Engineer: The target is a putative phage abortive infection protein from an unclassified Pseudomonas, possibly just one domain of it. The site is a mostly helical surface.

Target sequence: MYSLFRFIDDVEITQKKHLGAVVRSLLSNHELVFIFYNCLSEKGRKFNRFAIEYALFDNLDVELLLNKMHVVHADRATLGGNKVALSLYEVR

Starting minibinder, 65 residues: SSPMERQLNPDELKLFHEAKKALNEGDEEEAKRIARKLFLSFMKRQGLAPTEDAFEMFFFIFKMQ

Structure prediction before any mutation:
């Protein structure tokens, strides 16, 4: 029973990571910018959850933003593993 | 072609263009119906569960492209 729960959890984690990779593959860099600015708005609350869940902004190119310092207005959790964006966040 | 189109097989690509046509004609309900067929086929090929949350994200991306 305990090993079965571990196996189920591992499958769910793998599915979530695979889904995130698939979602990111369906998006262009400019579409990621569009989603980023939607996440800054009140109407974009759902996109925050998607950005965190799917790691959408791991590949966000901050140089495509209107102003790269706009990343400091995002929820830090949405920036995920984007080292460039996080470094801008730290020096704000 | 769009990033989504590049991920589709020929049967899925046909559905993509049919759904786009419906969307361009203002029939979003029909576009969504066709896009769901596309989504189910795509997710099955990926080995992924076709949840409603995933479809919501898929259709959002579809409409952008």
């Amino acid at each position: 029973m305990y090993s079965l729960f571990r196996f189920i959890d591992d499958v769910e984690i793998t599915q979530k990571k695979h889904l995130g990779a698939v979602v990111r593959s369906l998006l262009s860099n400019h579409e990621l910018v569009f989603i980023f600015y939607n996440c800054l708005s009140e109407k974009g609350r759902k996109f925050n959850r998607f950005a965190i869940e799917y790691a959408l902004f791991d590949n966000l190119d901050v140089e495509l933003l209107l102003n790269k310092m706009h990343v400091v207005h995002a929820d830090r959790a949405t920036l995920g593993g984007n080292k460039v964006a996080l470094s801008l966040y730290e020096v704000r | 072609s769009s990033p989504m189109e590049r991920q589709l097989n020929p049967d899925e690509l046909k559905l993509f263009h049919e759904a786009k046509k419906a969307l361009n004609e203002g029939d979003e309900e029909e576009a969504k119906r066709i896009a769901r067929k596309l989504f189910l086929s795509f997710m099955k090929r990926q080995g992924l569960a076709p949840t409603e949350d995933a479809f919501e994200m898929f259709f959002f991306i579809f409409k952008m492209q």

How do the two meet?

Analyst: The structures and the binding changes all come from computation, and none is measured. The binder's opening loop lies by target L26, L27 and S28. Its second helix and the following loop cover target Q15, H18, L19 and V22, while its third helix and tail reach across target L26, L27, E31, F34, I35, F47 and F50. Each swap is made on the running best, initially this design.

Engineer: The first round is I to L at position 61. Would that be a stronger or a weaker candidate?

Analyst: Much weaker, the prediction says. Binder I61, in the third helix, rests against target L26 and L27. With leucine, the binder cannot be placed reliably, so there are no new contacts to read. The two side chains are equal in size, which suggests shape matters here.

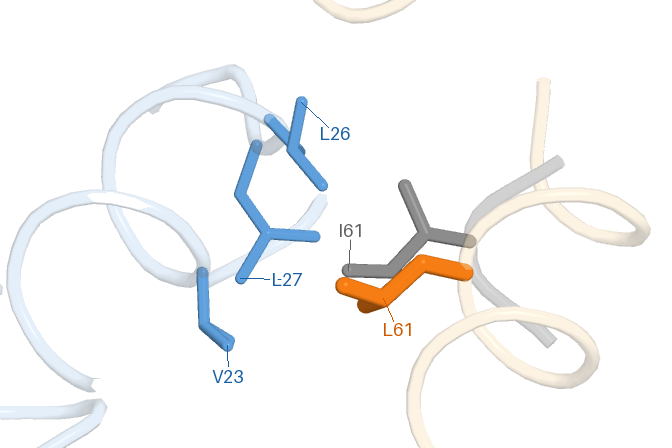
I to L at binder position 61, with the old side chain gray, the new one orange, and target V23, L26 and L27 blue. Only one of the repeated predictions is pictured each time, with dashes for its possible hydrogen bonds; the discussion ignores those that don't recur across predictions.

Engineer: Does I to T at position 61 bring stronger binding than the running best?

Analyst: No, predicted binding weakens sharply, again without a dependable pose. Threonine branches like isoleucine but is smaller and polar, so branching alone seems insufficient beside the target's leucines.

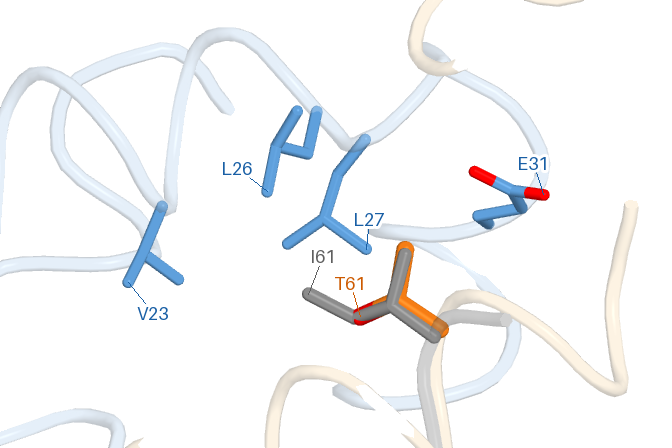
I to T at binder position 61, with target V23, L26, L27 and E31.

Engineer: Does M to R at position 4 impair binding?

Analyst: Yes, severely, in the model. Binder M4, in the opening loop, touches target L26. Arginine keeps that contact and adds a salt bridge to target E31. Elsewhere some packing appears, but binder I61 leaves target L26, binder M64 leaves target E31, and binder G47 loses its backbone hydrogen bond to target Q15. Those losses may outweigh the new charge pair.

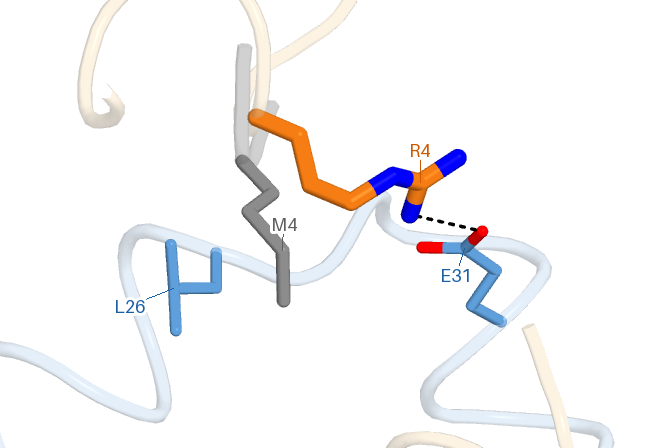
M to R at binder position 4, with target L26 and E31.

Engineer: I'm worried P to F at position 3 might wreck binding. Should I be?

Analyst: To a degree, as binding is predicted to worsen. Phenylalanine meets target L26, L27 and S28 just as the loop proline does, but binder Q65 loses its hydrogen bond to the target L26 backbone and its packing against E31. The bulky ring may disturb the binder's nearby tail.

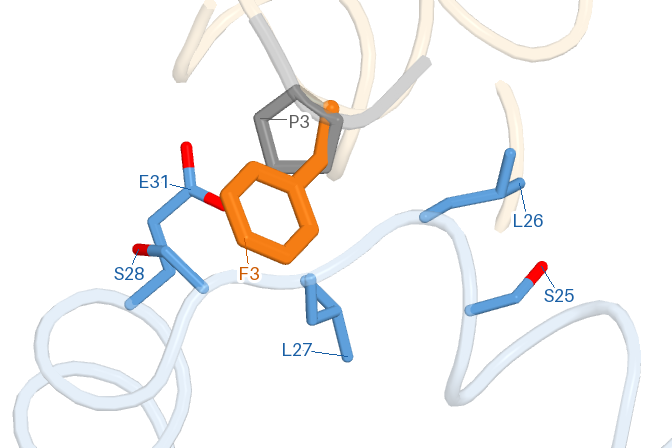
P to F at binder position 3, with target S25, L26, L27, S28 and E31.

Engineer: With G to T at position 47, does the binder hold on more tightly?

Analyst: Seemingly not; its modelled grip stays similar. This loop residue bonds to target Q15 through its backbone, which threonine also does. Binder M57 gains contact with target F47 to no evident benefit, and the swap is not kept.

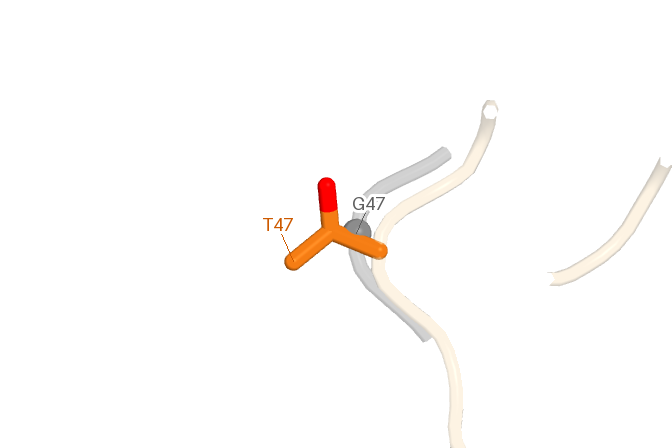
G to T at binder position 47, with no target residue near enough to be drawn.

Engineer: How would L to I at position 48 change the interaction?

Analyst: It is expected to weaken it. Binder L48, in the same loop, spans target Q15, H18, L19 and V22. Isoleucine no longer reaches Q15, and binder Q7 trades packing against target L26 for hydrogen bonds to S25. Branching nearer the backbone may fit this patch less well.

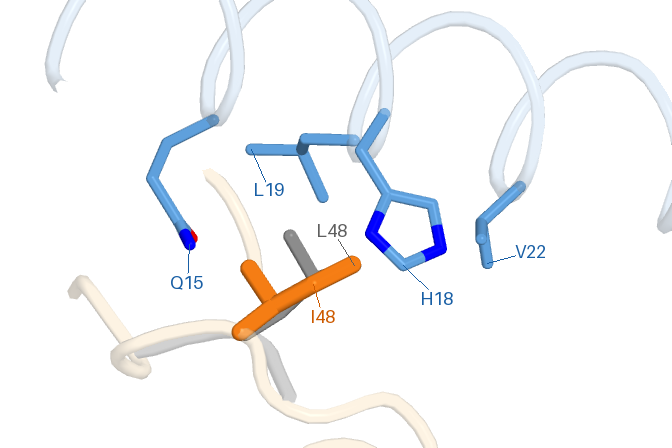
L to I at binder position 48, with target Q15, H18, L19 and V22.

Engineer: Would M to H at position 64 make a stronger or a weaker candidate?

Analyst: Weaker, by prediction. Binder M64, in the third helix, lies along target E31, F34 and I35, whereas histidine touches only F34. A rigid, polar ring probably cannot follow this largely hydrophobic surface as flexible methionine does.

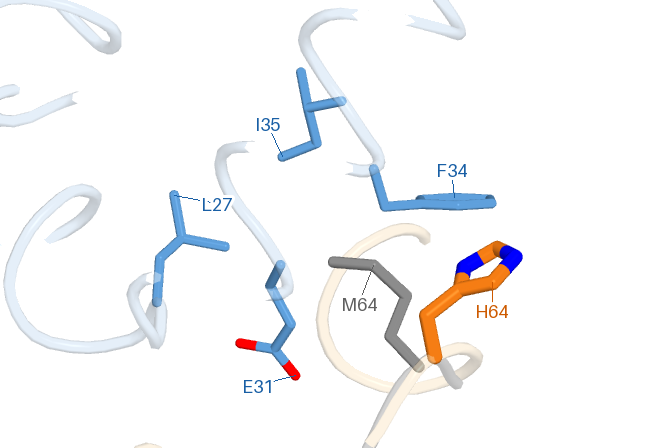
M to H at binder position 64, with target L27, E31, F34 and I35.

Engineer: Does M to G at position 4 improve on the running best?

Analyst: No, computed binding falls steeply, and no trustworthy placement emerges. Glycine removes the side chain that meets target L26 and may also loosen the loop.

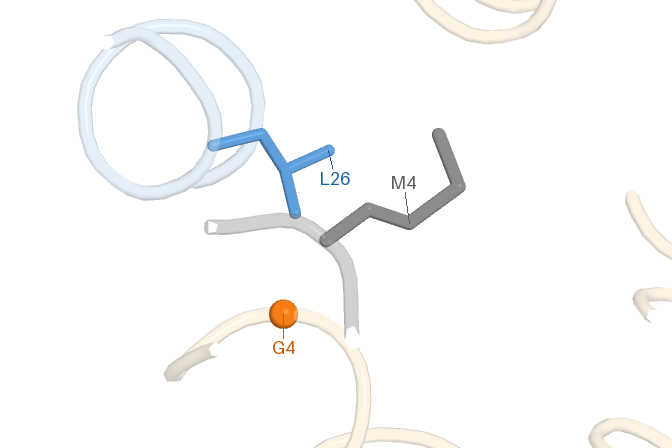
M to G at binder position 4, with target L26.

Engineer: Does I to E at position 61 impair binding?

Analyst: Yes, the predicted damage is large. The pose is too uncertain to describe, but a charge against target L26 and L27 would plausibly be costly. Taken with leucine and threonine, this suggests the position needs both isoleucine's shape and its hydrophobicity.

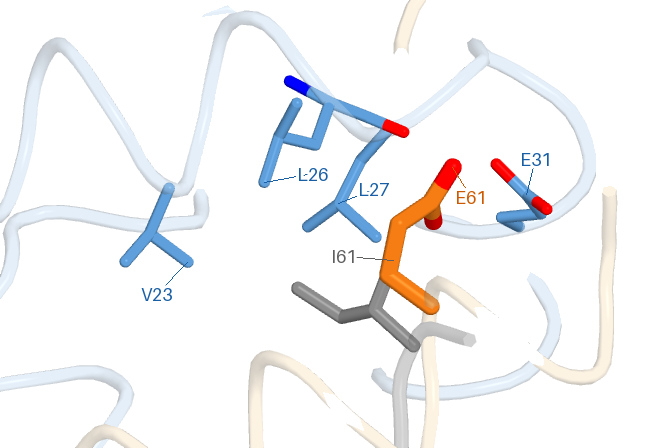
I to E at binder position 61, with target V23, L26, L27 and E31.

Engineer: Should I worry about Q to N at position 46?

Analyst: Yes, binding is predicted to worsen. Binder Q46, in the second helix, leans on target V22. Asparagine has the same amide on a chain one carbon shorter and only grazes target H18 and V22, so lost reach is the likely cause.

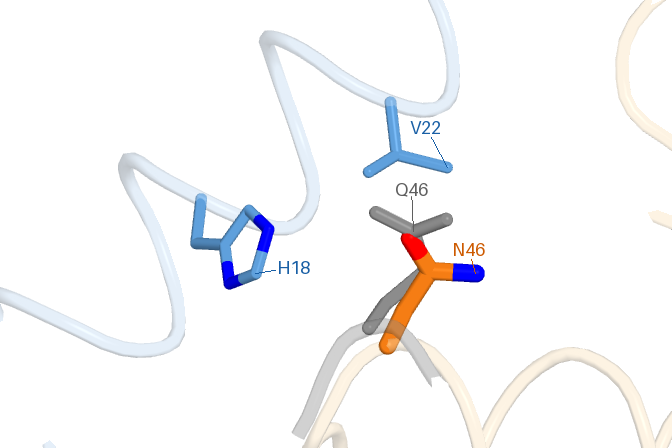
Q to N at binder position 46, with target H18 and V22.

Engineer: Does Q to K at position 65 give a tighter hold?

Analyst: Seemingly yes, the predicted hold is tighter. The binder's terminal Q65 hydrogen-bonds to the target L26 backbone and to E31, against which it also packs. Lysine keeps the backbone bond and the packing, and forms a salt bridge with E31. Binder Q7 also shifts from target L26 to hydrogen bonds with S25. The opposite charges probably explain the gain, and the K65 design becomes the running best.

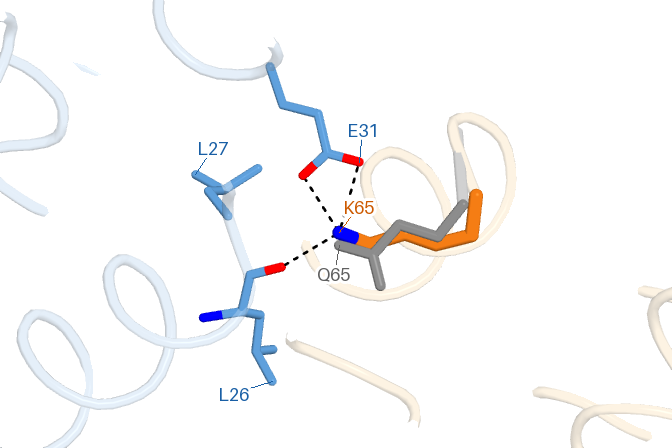
Q to K at binder position 65, with target L26, L27 and E31.

Engineer: How would L to M at position 48 change the interaction now?

Analyst: It would weaken it, according to the model. Both side chains touch target H18, L19 and V22, but with methionine, binder G47 loses its bond to target Q15 and binder M57 loses target Y54. As with isoleucine, hydrophobicity alone seems not to replace leucine's fit.

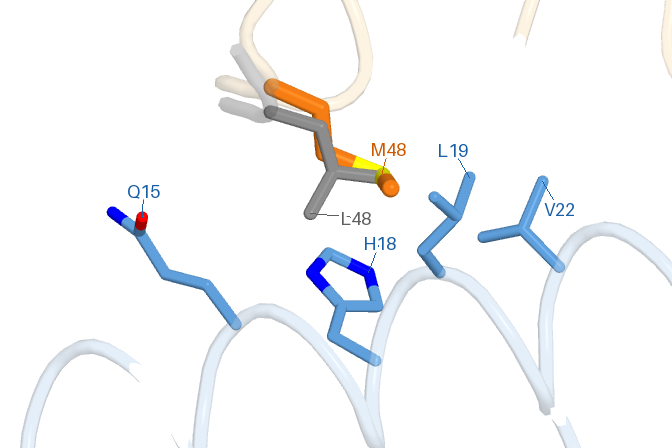
L to M at binder position 48, with target Q15, H18, L19 and V22.

Engineer: Is M to F at position 4 a stronger or a weaker candidate?

Analyst: Far weaker, as computed. Methionine's contact with target L26 gives way to a complex with no reliable arrangement. Since arginine, glycine and phenylalanine all fare badly, I infer a preference for a slender, flexible, nonpolar side chain.

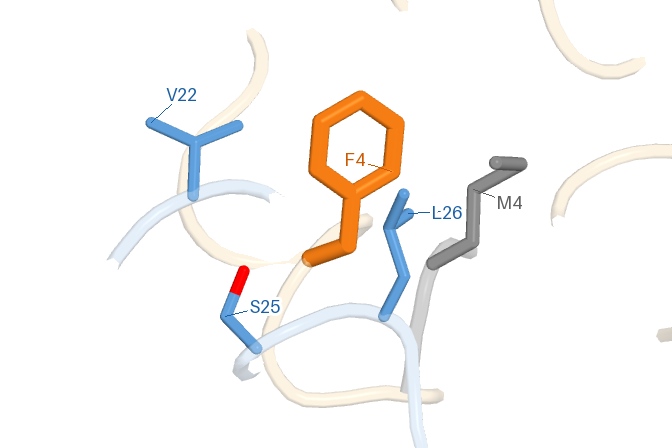
M to F at binder position 4, with target V22, S25 and L26.

Engineer: Does P to M at position 3 bring stronger binding?

Analyst: No, predicted binding about matches the running best, so proline stays. Methionine keeps target L26 and S28 but drops L27. Other changes may cancel out: binder A49 gains a backbone bond to target Q15, for instance, while binder Q7 loses its bonds to target S25. A flexible chain seems easier to accommodate here than an aromatic ring.

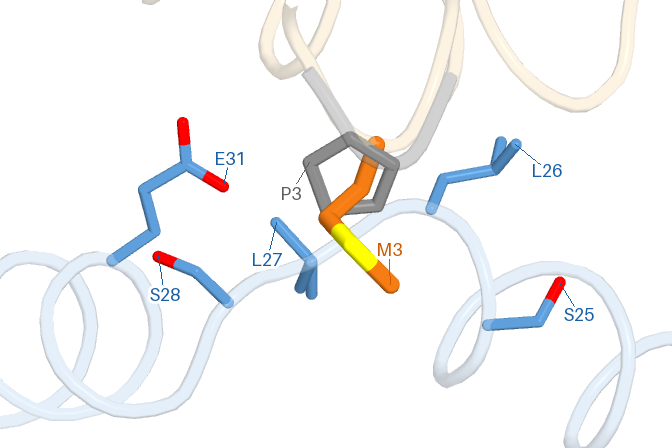
P to M at binder position 3, with target S25, L26, L27, S28 and E31.

Engineer: Does A to L at position 49 impair binding?

Analyst: No, it improves predicted binding. Binder A49, in the loop before the third helix, hardly reaches target Q15. Leucine packs against it and makes a backbone hydrogen bond to it. Binder D53 also gains target F50, and binder M57 gains target L19 and F47. The larger side chain may settle the loop and help seat the helix. L49 joins K65 in the running best.

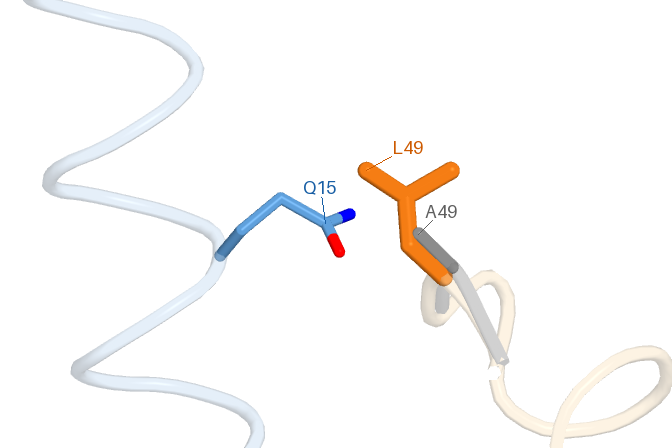
A to L at binder position 49, with target Q15.

Engineer: This round is K to Q at position 65. Should I fear for binding?

Analyst: Yes, it is predicted to get much worse. Glutamine keeps the bond to the target L26 backbone, but the salt bridge with E31 reverts to a hydrogen bond. Binder M57 also loses target L19 and Y54, though other packing appears. This reversal supports the idea that the positive charge matters.

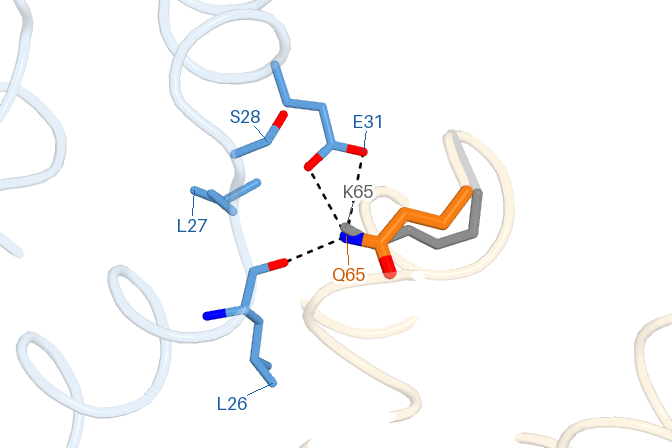
K to Q at binder position 65, with target L26, L27, S28 and E31.

Engineer: With K to L at position 65, does the binder hold on more tightly?

Analyst: Seemingly not; its modelled grip loosens greatly. Leucine touches target E31 and I35 but gives up both the salt bridge and the bond to the L26 backbone. Among other shifts, binder M4 gains a backbone bond to target L26 and binder G47 loses its own to target Q15. Packing apparently cannot stand in for lysine's polar contacts.

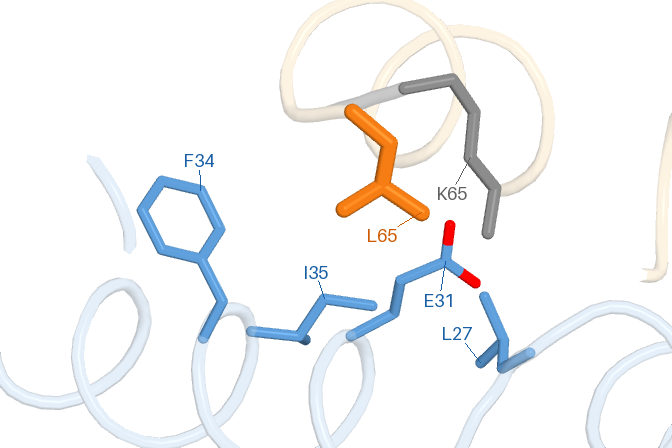
K to L at binder position 65, with the old binder laid onto the new pose and target L27, E31, F34 and I35 drawn.

Engineer: How would F to H at position 60 change the interaction?

Analyst: It is expected to weaken it greatly. Binder F60, in the third helix, bridges target I35 and F47, while histidine retains only F47. Binder M57 also loses target L19 and F47. Binder D53 is no longer near the like-charged target E53, but that does not rescue the swap. The smaller, more polar ring probably suits this hydrophobic patch poorly.

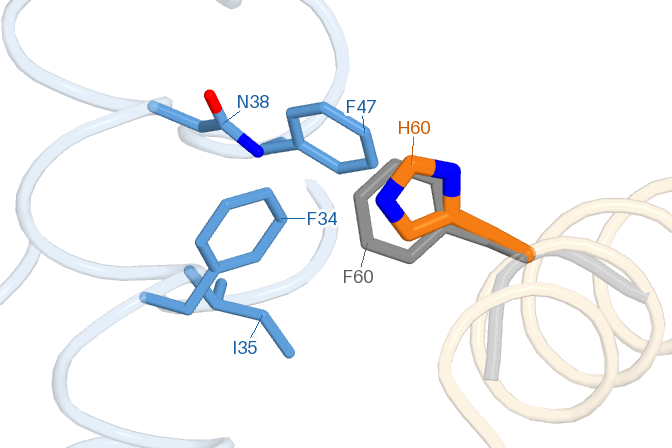
F to H at binder position 60, with target F34, I35, N38 and F47.

Engineer: Which design comes out best overall?

Analyst: The one carrying Q to K at position 65 and A to L at position 49. It is predicted to bind far better than the start, and its interface is modelled with confidence.

Final sequence: SSPMERQLNPDELKLFHEAKKALNEGDEEEAKRIARKLFLSFMKRQGLLPTEDAFEMFFFIFKMK

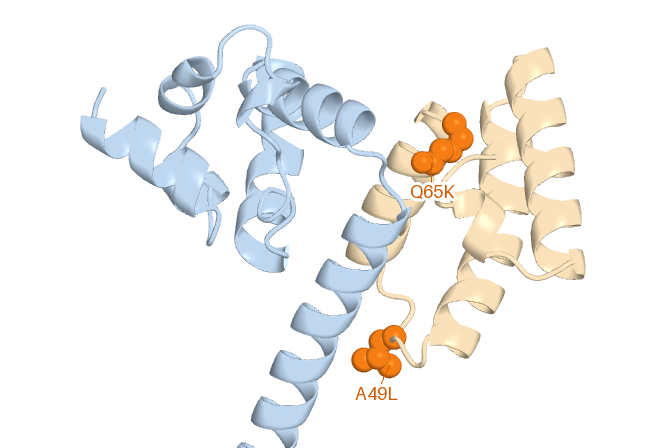
The whole final complex, with the target pale blue, the binder pale orange and the side chains that differ from the start as orange spheres.

Engineer: So what does this target want from a binder?

Analyst: The predictions favor a closely fitted hydrophobic center. On the binder's third helix, that means phenylalanine at 60 against target I35 and F47, isoleucine at 61 against L27, and methionine at 64 along E31, F34 and I35. Binder M57 also packs broadly, though no swap tests it. In the opening loop, methionine at 4 suits target L26.

Around that center, they favor lysine at binder position 65, pairing with target E31 and bonding to the L26 backbone. They also favor leucine at 48 over target H18, L19 and V22, leucine at 49 against target Q15, and glutamine's reach at 46 toward target V22. Binder positions 3 and 47 have some freedom, accepting methionine and threonine respectively without gain.

The predictions argue against histidine at binder positions 60 and 64, polar side chains at 61, phenylalanine at 3, a shorter chain at 46, replacing methionine at 4, and removing the charge at 65. Even exchanging leucine and isoleucine is costly at 48 and 61, and a new salt bridge to target E31 is no guarantee: it accompanies a predicted gain from position 65 and a large loss from position 4.